Researcher: The target is a PepSY domain-containing protein from Thalassospira, with this sequence: MLKILAAVVALSTYGFLPTLASAEEVSCNAPKDQWQKPEALQTMLEAKGWKVKRIKTEDGCYEVYALDDKGERVETFFDPASLEAVNKKDGD

The starting binder is a nanobody: QVQLVETGGGLVQPGGSLRLSCTASGFTFSSKYMTWYRQAPGKQRELVAVINPDGSNANYTDSVRGRFTISRDNTKNMVYLQMNSLKPEDTAVYYCNVLGGRSWGQGTQVTVSS

Predicted structure:
Amino acid sequence: MLKILAAVVALSTYGFLPTLASAEEVSCNAPKDQWQKPEALQTMLEAKGWKVKRIKTEDGCYEVYALDDKGERVETFFDPASLEAVNKKDGD
Amino acid sequence: QVQLVETGGGLVQPGGSLRLSCTASGFTFSSKYMTWYRQAPGKQRELVAVINPDGSNANYTDSVRGRFTISRDNTKNMVYLQMNSLKPEDTAVYYCNVLGGRSWGQGTQVTVSS
Repeated sequence: MLKILAAVVALSTYGFLPTLASAEEVSCNAPKDQWQKPEALQTMLEAKGWKVKRIKTEDGCYEVYALDDKGERVETFFDPASLEAVNKKDGD
Repeated sequence: QVQLVETGGGLVQPGGSLRLSCTASGFTFSSKYMTWYRQAPGKQRELVAVINPDGSNANYTDSVRGRFTISRDNTKNMVYLQMNSLKPEDTAVYYCNVLGGRSWGQGTQVTVSS
């Protein structure tokens, strides 16, 4: 199971730093001509009860900063063609 | 097998109204978010509206907000799109789908004459 652990521990002579690599390891590769508009993603997430604060493009994905339907802050990546989540907070 | 059958399209004058219907099968309809998309010639298919499983909440893209209404009838496995105040830019083939679905029906043509 690839966990994508570029985490390093900063406490050793080798400079192990626990990098927050989970978001850095996410990538998407949908062809640009298949991308849906960011408005579509926002429209879908709001219908699910999310309050979307920002959508930006990162590593071929949409990265969403939002409050989820329980009011918790989330930072989640989505495939821009299918609009499916591509991170561990997916649940689906 | 997911099957989606869209009906209700036609030719209408600007300012007119149409009601689209979609019959869905091959999945547990009442547990899924349902969507309408549209595709104009030479353009990508684009989201129009989305509705939650019990029909209590819906959302729309800005181009149709206030003019279109999505609704559903879970007893009939149907989703609808009421389109009012139609504009020439609404001309497209309209498709329903389950959210995230990769199977598409034939769609129904809506033509708004200018």

How does it sit?

Modeller: All structures and binding outcomes here are computed, not measured. Numbering is sequential along each chain, with no antibody scheme.

The nanobody lies against a mostly helical surface. In its framework, Y37 touches target Q36 and M44, Q44 hydrogen-bonds to the backbone of target D33 and W35, L47 covers target A40, T43 and M44, and T61 and D62 meet target E39. From CDR1 and CDR2, Y33, V50, N57 and N59 gather around target T43 to K48. In CDR3, L99 reaches target M44 and R102 reaches target E84. Each variant carries swaps in the binder and is compared with the reference, the best design so far.

Researcher: R102 forms a salt bridge with target E84. What does R102F do?

Modeller: It is predicted to be very harmful, leaving no reliable binding pose. Phenylalanine has no charge to pair with the glutamate, which probably matters in this design.

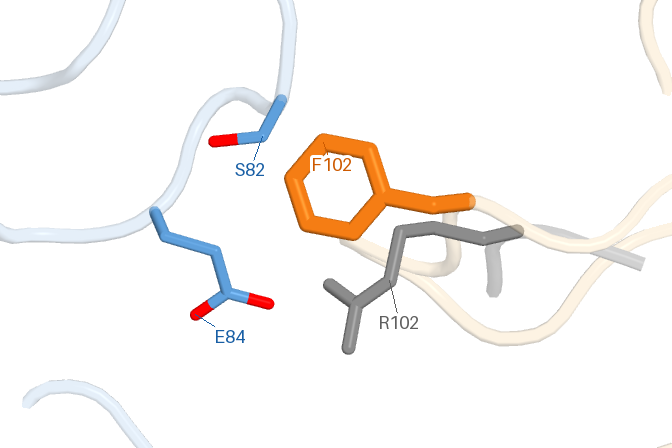
R102F is shown near target S82 and E84, with the old side chain gray, the new one orange and target residues blue. Only one of the repeated predictions is pictured each time, with dashes for its possible hydrogen bonds; only those that persist from model to model count as bonds in the text.

Researcher: V50 rests on target T43 and A47, and L99 on target M44. What about V50T+L99V?

Modeller: The pair is computed to be strongly unfavorable, and the nanobody's placement becomes uncertain. Threonine adds polarity and valine shortens the reach, so either could disturb the packing, but their effects cannot be separated.

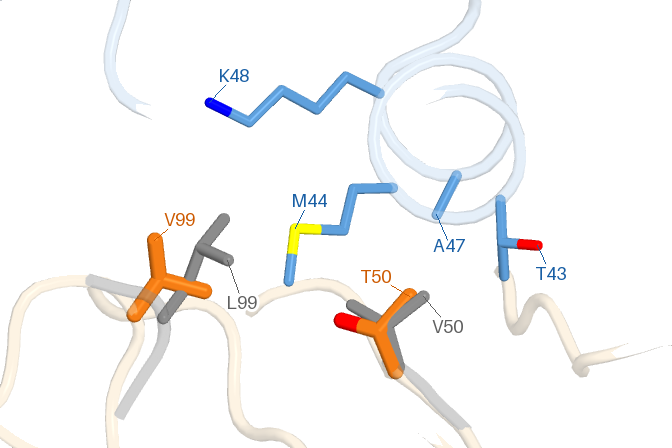
V50T+L99V is laid onto the earlier design's pose, beside target T43, M44, A47 and K48.

Researcher: And R102Q, in place of the arginine paired with target E84?

Modeller: That is predicted to be very harmful, with no dependable pose. Glutamine can hydrogen-bond but is neutral, suggesting that polarity alone does not replace the salt bridge.

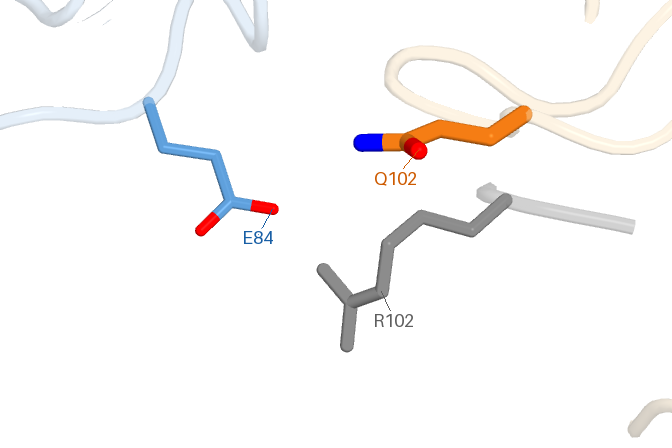
R102Q appears with target E84.

Researcher: L99G removes the side chain lying against target M44. How does it fare?

Modeller: It is computed to be highly unfavorable. No clear binding arrangement emerges, perhaps because glycine both gives up the methionine contact and loosens CDR3.

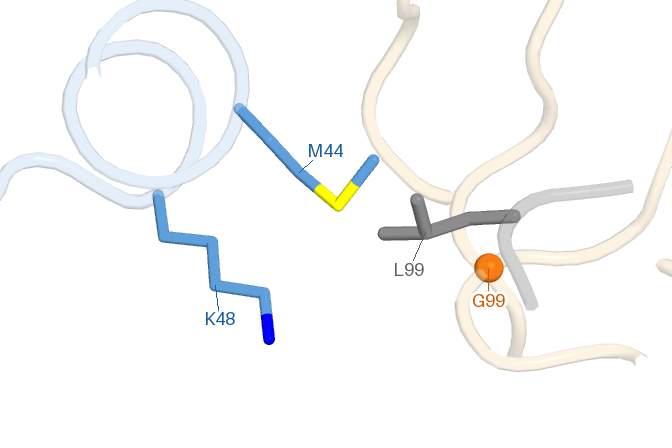
L99G is shown beside target M44 and K48.

Researcher: What if R102K puts lysine where arginine meets target E84?

Modeller: The swap is predicted to be harmful, though less so than phenylalanine or glutamine. Lysine holds no lasting target contact. Its charge may help somewhat, while it lacks arginine's reach and hydrogen-bonding geometry.

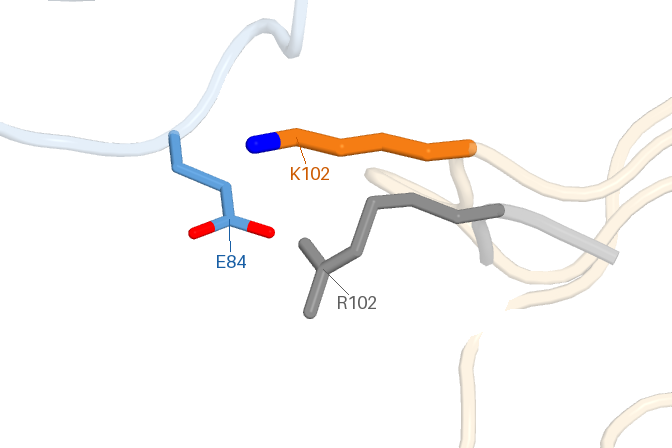
R102K is drawn with target E84.

Researcher: L99D puts an acid in place of the leucine on target M44. What follows?

Modeller: This is predicted to be helpful and becomes the reference. D99 still touches target M44 and adds a salt bridge to target K48, the likely source of the gain, since leucine cannot pair with a charge. Elsewhere, binder T35 and V50 gain contact with target M44, while binder N59 loses its hydrogen bond to target E46.

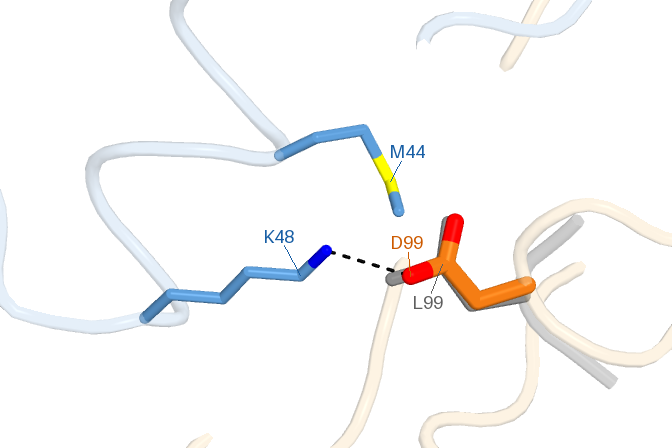
L99D appears beside target M44 and K48.

Researcher: In this reference, Y33 in CDR1 leans on target K48. How does Y33H compare?

Modeller: It is computed to be unfavorable. Histidine still meets that lysine, but binder D99 loses contact with target M44. The smaller, more polar ring may support the surrounding packing less well.

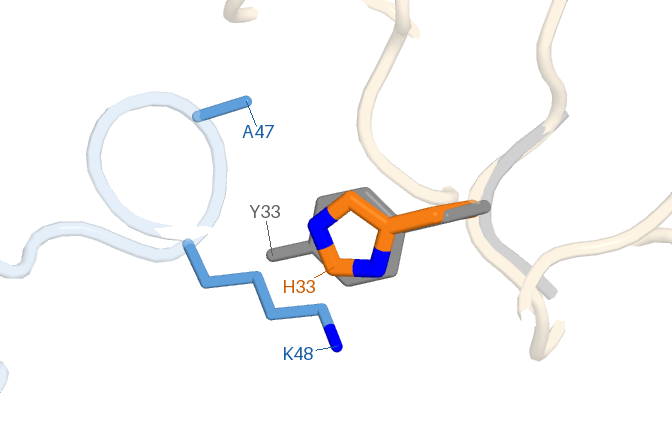
Y33H is shown with target A47 and K48.

Researcher: N59 in CDR2 touches target T43 and A47 and hydrogen-bonds to the T43 backbone. What does N59S do?

Modeller: The swap is computed to be favorable, so the reference now carries L99D+N59S. Serine keeps those contacts, adds a hydrogen bond to the backbone of target A47 and touches target E46. Binder Y33 regains target A47 and binder N57 bonds to the target E46 backbone, although binder T35 and L47 lose target M44. A shorter polar side chain plausibly lets CDR2 settle closer to the helix.

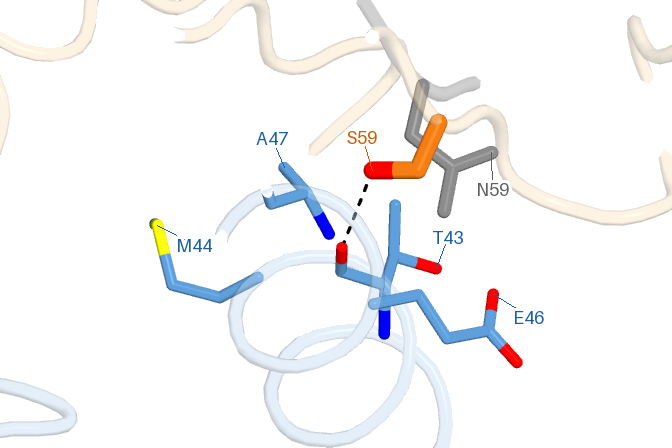
N59S is drawn among target T43, M44, E46 and A47.

Researcher: N57 bonds to the backbone of target E46 and A47, while G100 in CDR3 only grazes target E84. What about N57D+G100P?

Modeller: Together they are predicted to be very harmful, and no trustworthy pose remains. Aspartate cannot donate hydrogen bonds to backbone carbonyls as asparagine can, and proline restricts the loop's shape. Either could be responsible.

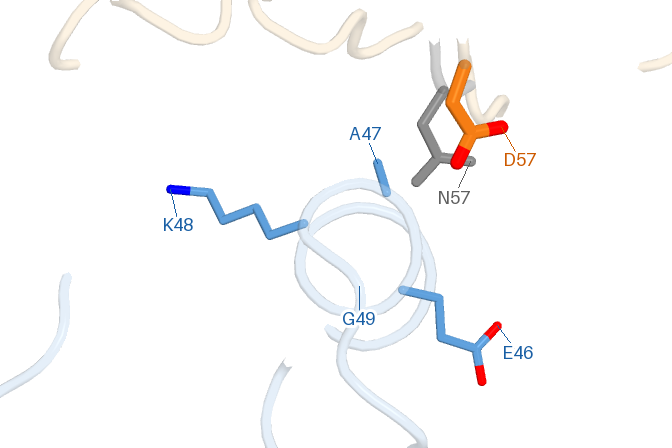
The N57D swap is shown near target E46, A47, K48 and G49.

Researcher: V50 now sits against target T43, M44 and A47. What happens with V50F?

Modeller: It is computed to be strongly unfavorable, with the binding position left unresolved. Valine already meets the helix, so there is probably too little room for a ring.

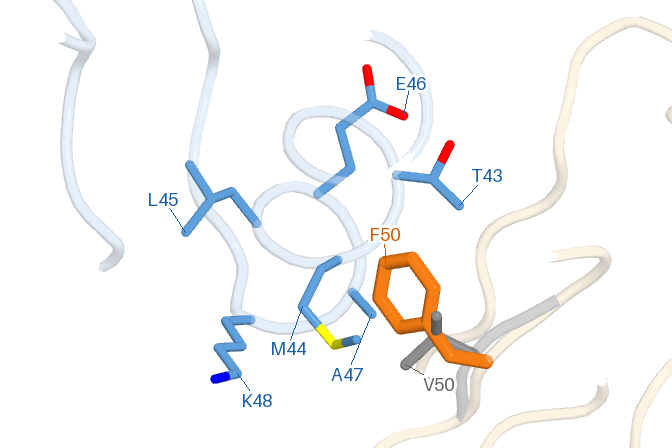
V50F is laid onto the earlier design's pose, alongside target T43 through K48.

Researcher: And S59F, where serine lies against target T43, E46 and A47 and bonds to the helix backbone?

Modeller: This variant is predicted to be very harmful and has no reliable pose. Phenylalanine removes the hydroxyl and adds bulk where the gain from serine suggests a close fit.

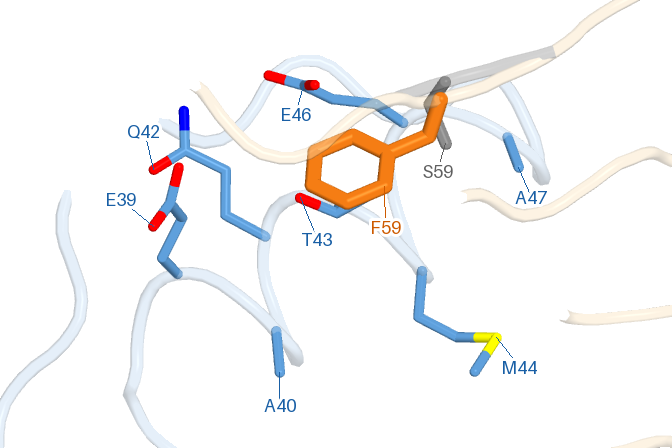
S59F is laid onto the earlier design's pose, near target residues including T43, E46 and A47.

Researcher: Y33 covers target A47 and K48. What does Y33D give?

Modeller: The result is computed to be highly unfavorable, without a well-defined complex. An acid might seem suited to the nearby lysine, but aspartate probably cannot replace the ring's packing against alanine and the lysine's carbon chain.

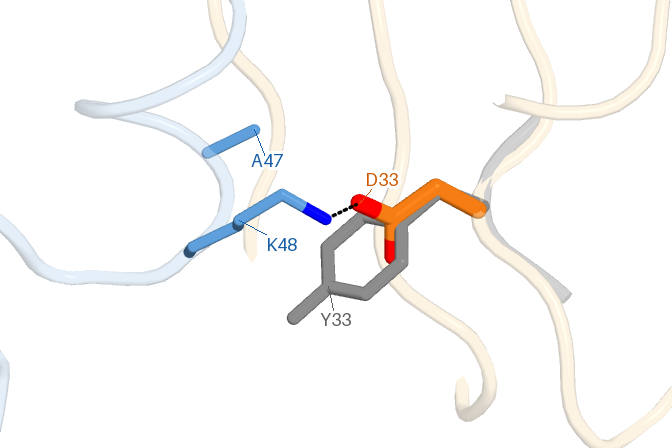
Y33D appears with target A47 and K48.

Researcher: Y33D+T35H changes that tyrosine on target A47 and K48 along with T35, which just brushes target M44. How does it do?

Modeller: The combination is predicted to be very harmful, and its pose is uncertain. Y33D is already damaging alone, so this shows only that histidine does not rescue it.

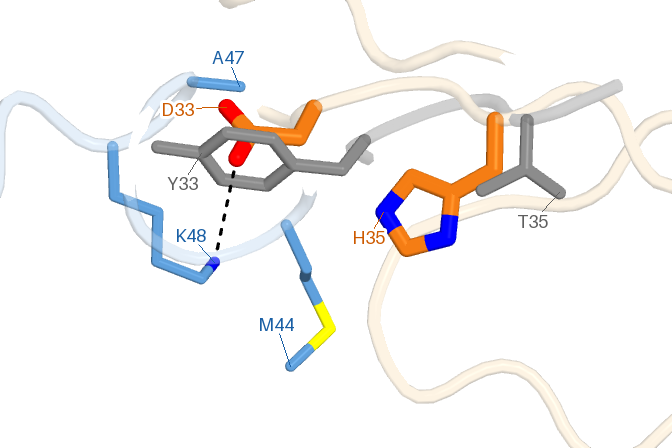
Y33D+T35H is drawn beside target M44, A47 and K48.

Researcher: What about Y33W, a larger ring where tyrosine meets target A47 and K48?

Modeller: Tryptophan is computed to be strongly unfavorable, leaving no convincing pose. Taken with histidine and aspartate, it suggests that tyrosine's particular size and shape matter here, beyond being aromatic.

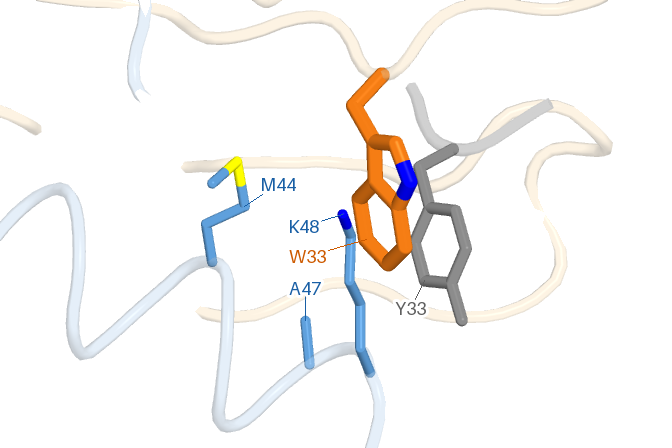
Y33W is shown near target M44, A47 and K48.

Researcher: N57 bonds to the backbone of target E46 and A47, and R102 has no stable target contact in this reference. What does N57R+R102S do?

Modeller: It is predicted to be harmless but no improvement, so the reference stays. R57 lies against target A47 and G49, and S102 finds no regular partner. The new packing may offset the lost hydrogen bonds, and R102 may matter less once its salt bridge is gone. The swaps could also mask each other.

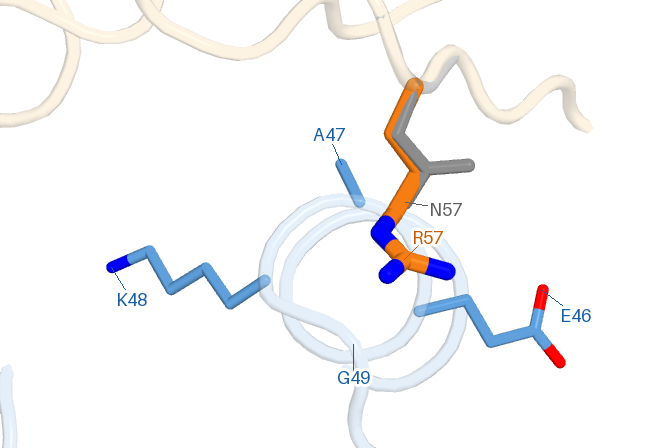
The N57R swap appears with target E46, A47, K48 and G49.

Researcher: D99 touches target M44 and pairs with target K48, while G100 hardly reaches target E84. What about D99E+G100N?

Modeller: The pair is predicted to be helpful, and both swaps enter the reference. E99 keeps the packing and the salt bridge, N100 rests against target E84, and binder T35 regains target M44. Glutamate's extra length may ease the pairing, or asparagine may add useful contact, but neither can be credited alone.

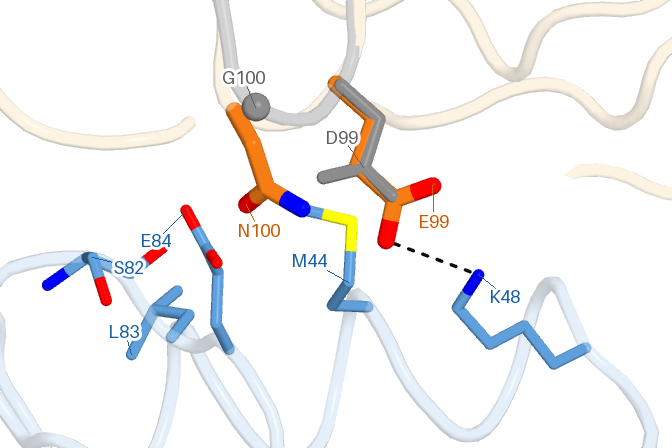
D99E+G100N is shown with target M44, K48, S82, L83 and E84.

Researcher: How does N100L compare, replacing that asparagine against target E84?

Modeller: It is predicted to be harmless, about level with the reference, and is not carried forward. Leucine also touches target E84, binder Q44 gains a hydrogen bond to the target Q34 backbone, and binder L47 regains target M44. The amide at position 100 therefore seems dispensable.

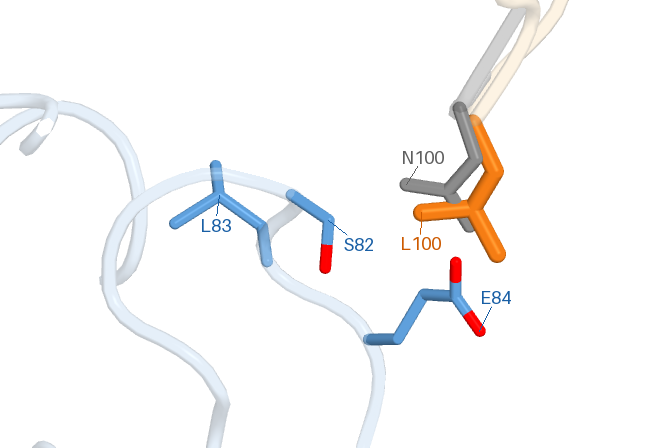
N100L is drawn near target S82, L83 and E84.

Researcher: And N100Y, at the same contact with target E84?

Modeller: That is computed to be strongly unfavorable. Tyrosine still touches the glutamate, and binder S59 gains a hydrogen bond to target E46, but binder E99 comes away from target M44. The large ring may displace CDR3, though these modest contact changes do not fully explain the drop.

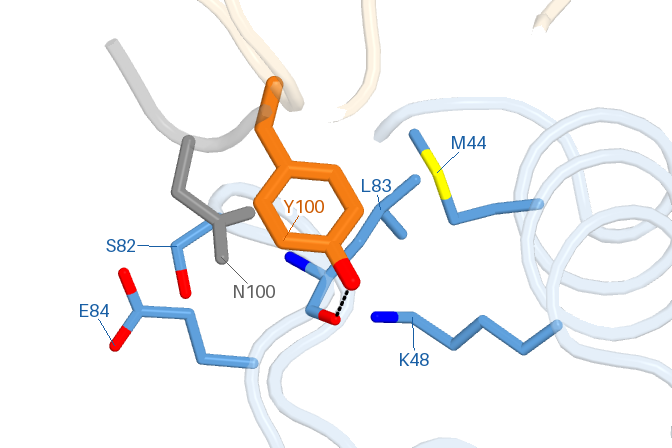
N100Y appears with target M44, K48, S82, L83 and E84.

Researcher: V50M puts a longer, flexible side chain where valine meets target T43, M44 and A47. What happens?

Modeller: It is predicted to be very harmful. Methionine keeps target M44 and A47 but loses T43. Binder T35 leaves target M44, and binder Y37 loses both its hydrogen bond and its packing with target Q36. New hydrogen bonds join binder Q44 to the target Q34 backbone and the binder Y60 backbone to target T43. Such widespread changes suggest that the extra length shifts the whole nanobody.

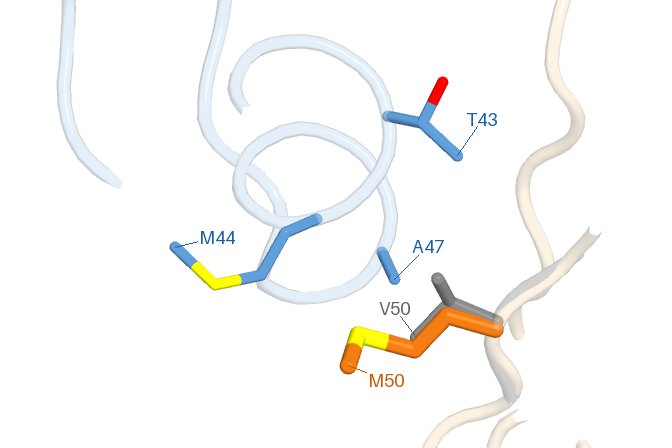
V50M is shown beside target T43, M44 and A47.

Researcher: Which design is best overall?

Modeller: The one carrying N59S+L99E+G100N, computed to be far more favorable than the start, with a confidently predicted interface. Its sequence is: QVQLVETGGGLVQPGGSLRLSCTASGFTFSSKYMTWYRQAPGKQRELVAVINPDGSNASYTDSVRGRFTISRDNTKNMVYLQMNSLKPEDTAVYYCNVENGRSWGQGTQVTVSS

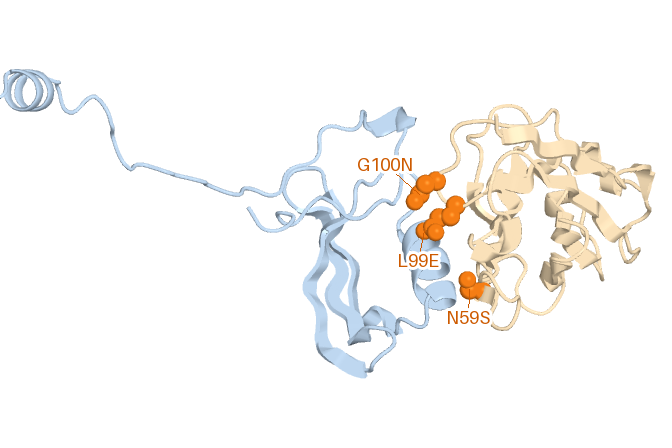
The whole final complex is shown with the target pale blue, the binder pale orange and the side chains that differ from the start as orange spheres.

Researcher: What does this target want from a binder?

Modeller: The predictions favor a close fit along the target helix from E39 to K48. On the binder, that means compact, nonpolar valine at 50, small, hydrogen-bonding serine at 59, and tyrosine at 33 over target A47 and K48. At 99 they favor an acid that can both touch target M44 and pair with target K48. Position 100 accepts a medium-sized asparagine or leucine against target E84, and N57 bonds to the backbone at the helix end, though it may be replaceable.

The framework extends the modelled interface through Y37, Q44, L47, T61 and D62, with a salt bridge from binder E46 to target K37. No variant tests those positions.

The predictions argue against bulk at binder 50 or 59, tyrosine at 100, glycine at 99, and histidine, aspartate or tryptophan at 33. They also favor keeping R102 while it pairs with target E84, although it appears less important in a design without that bridge.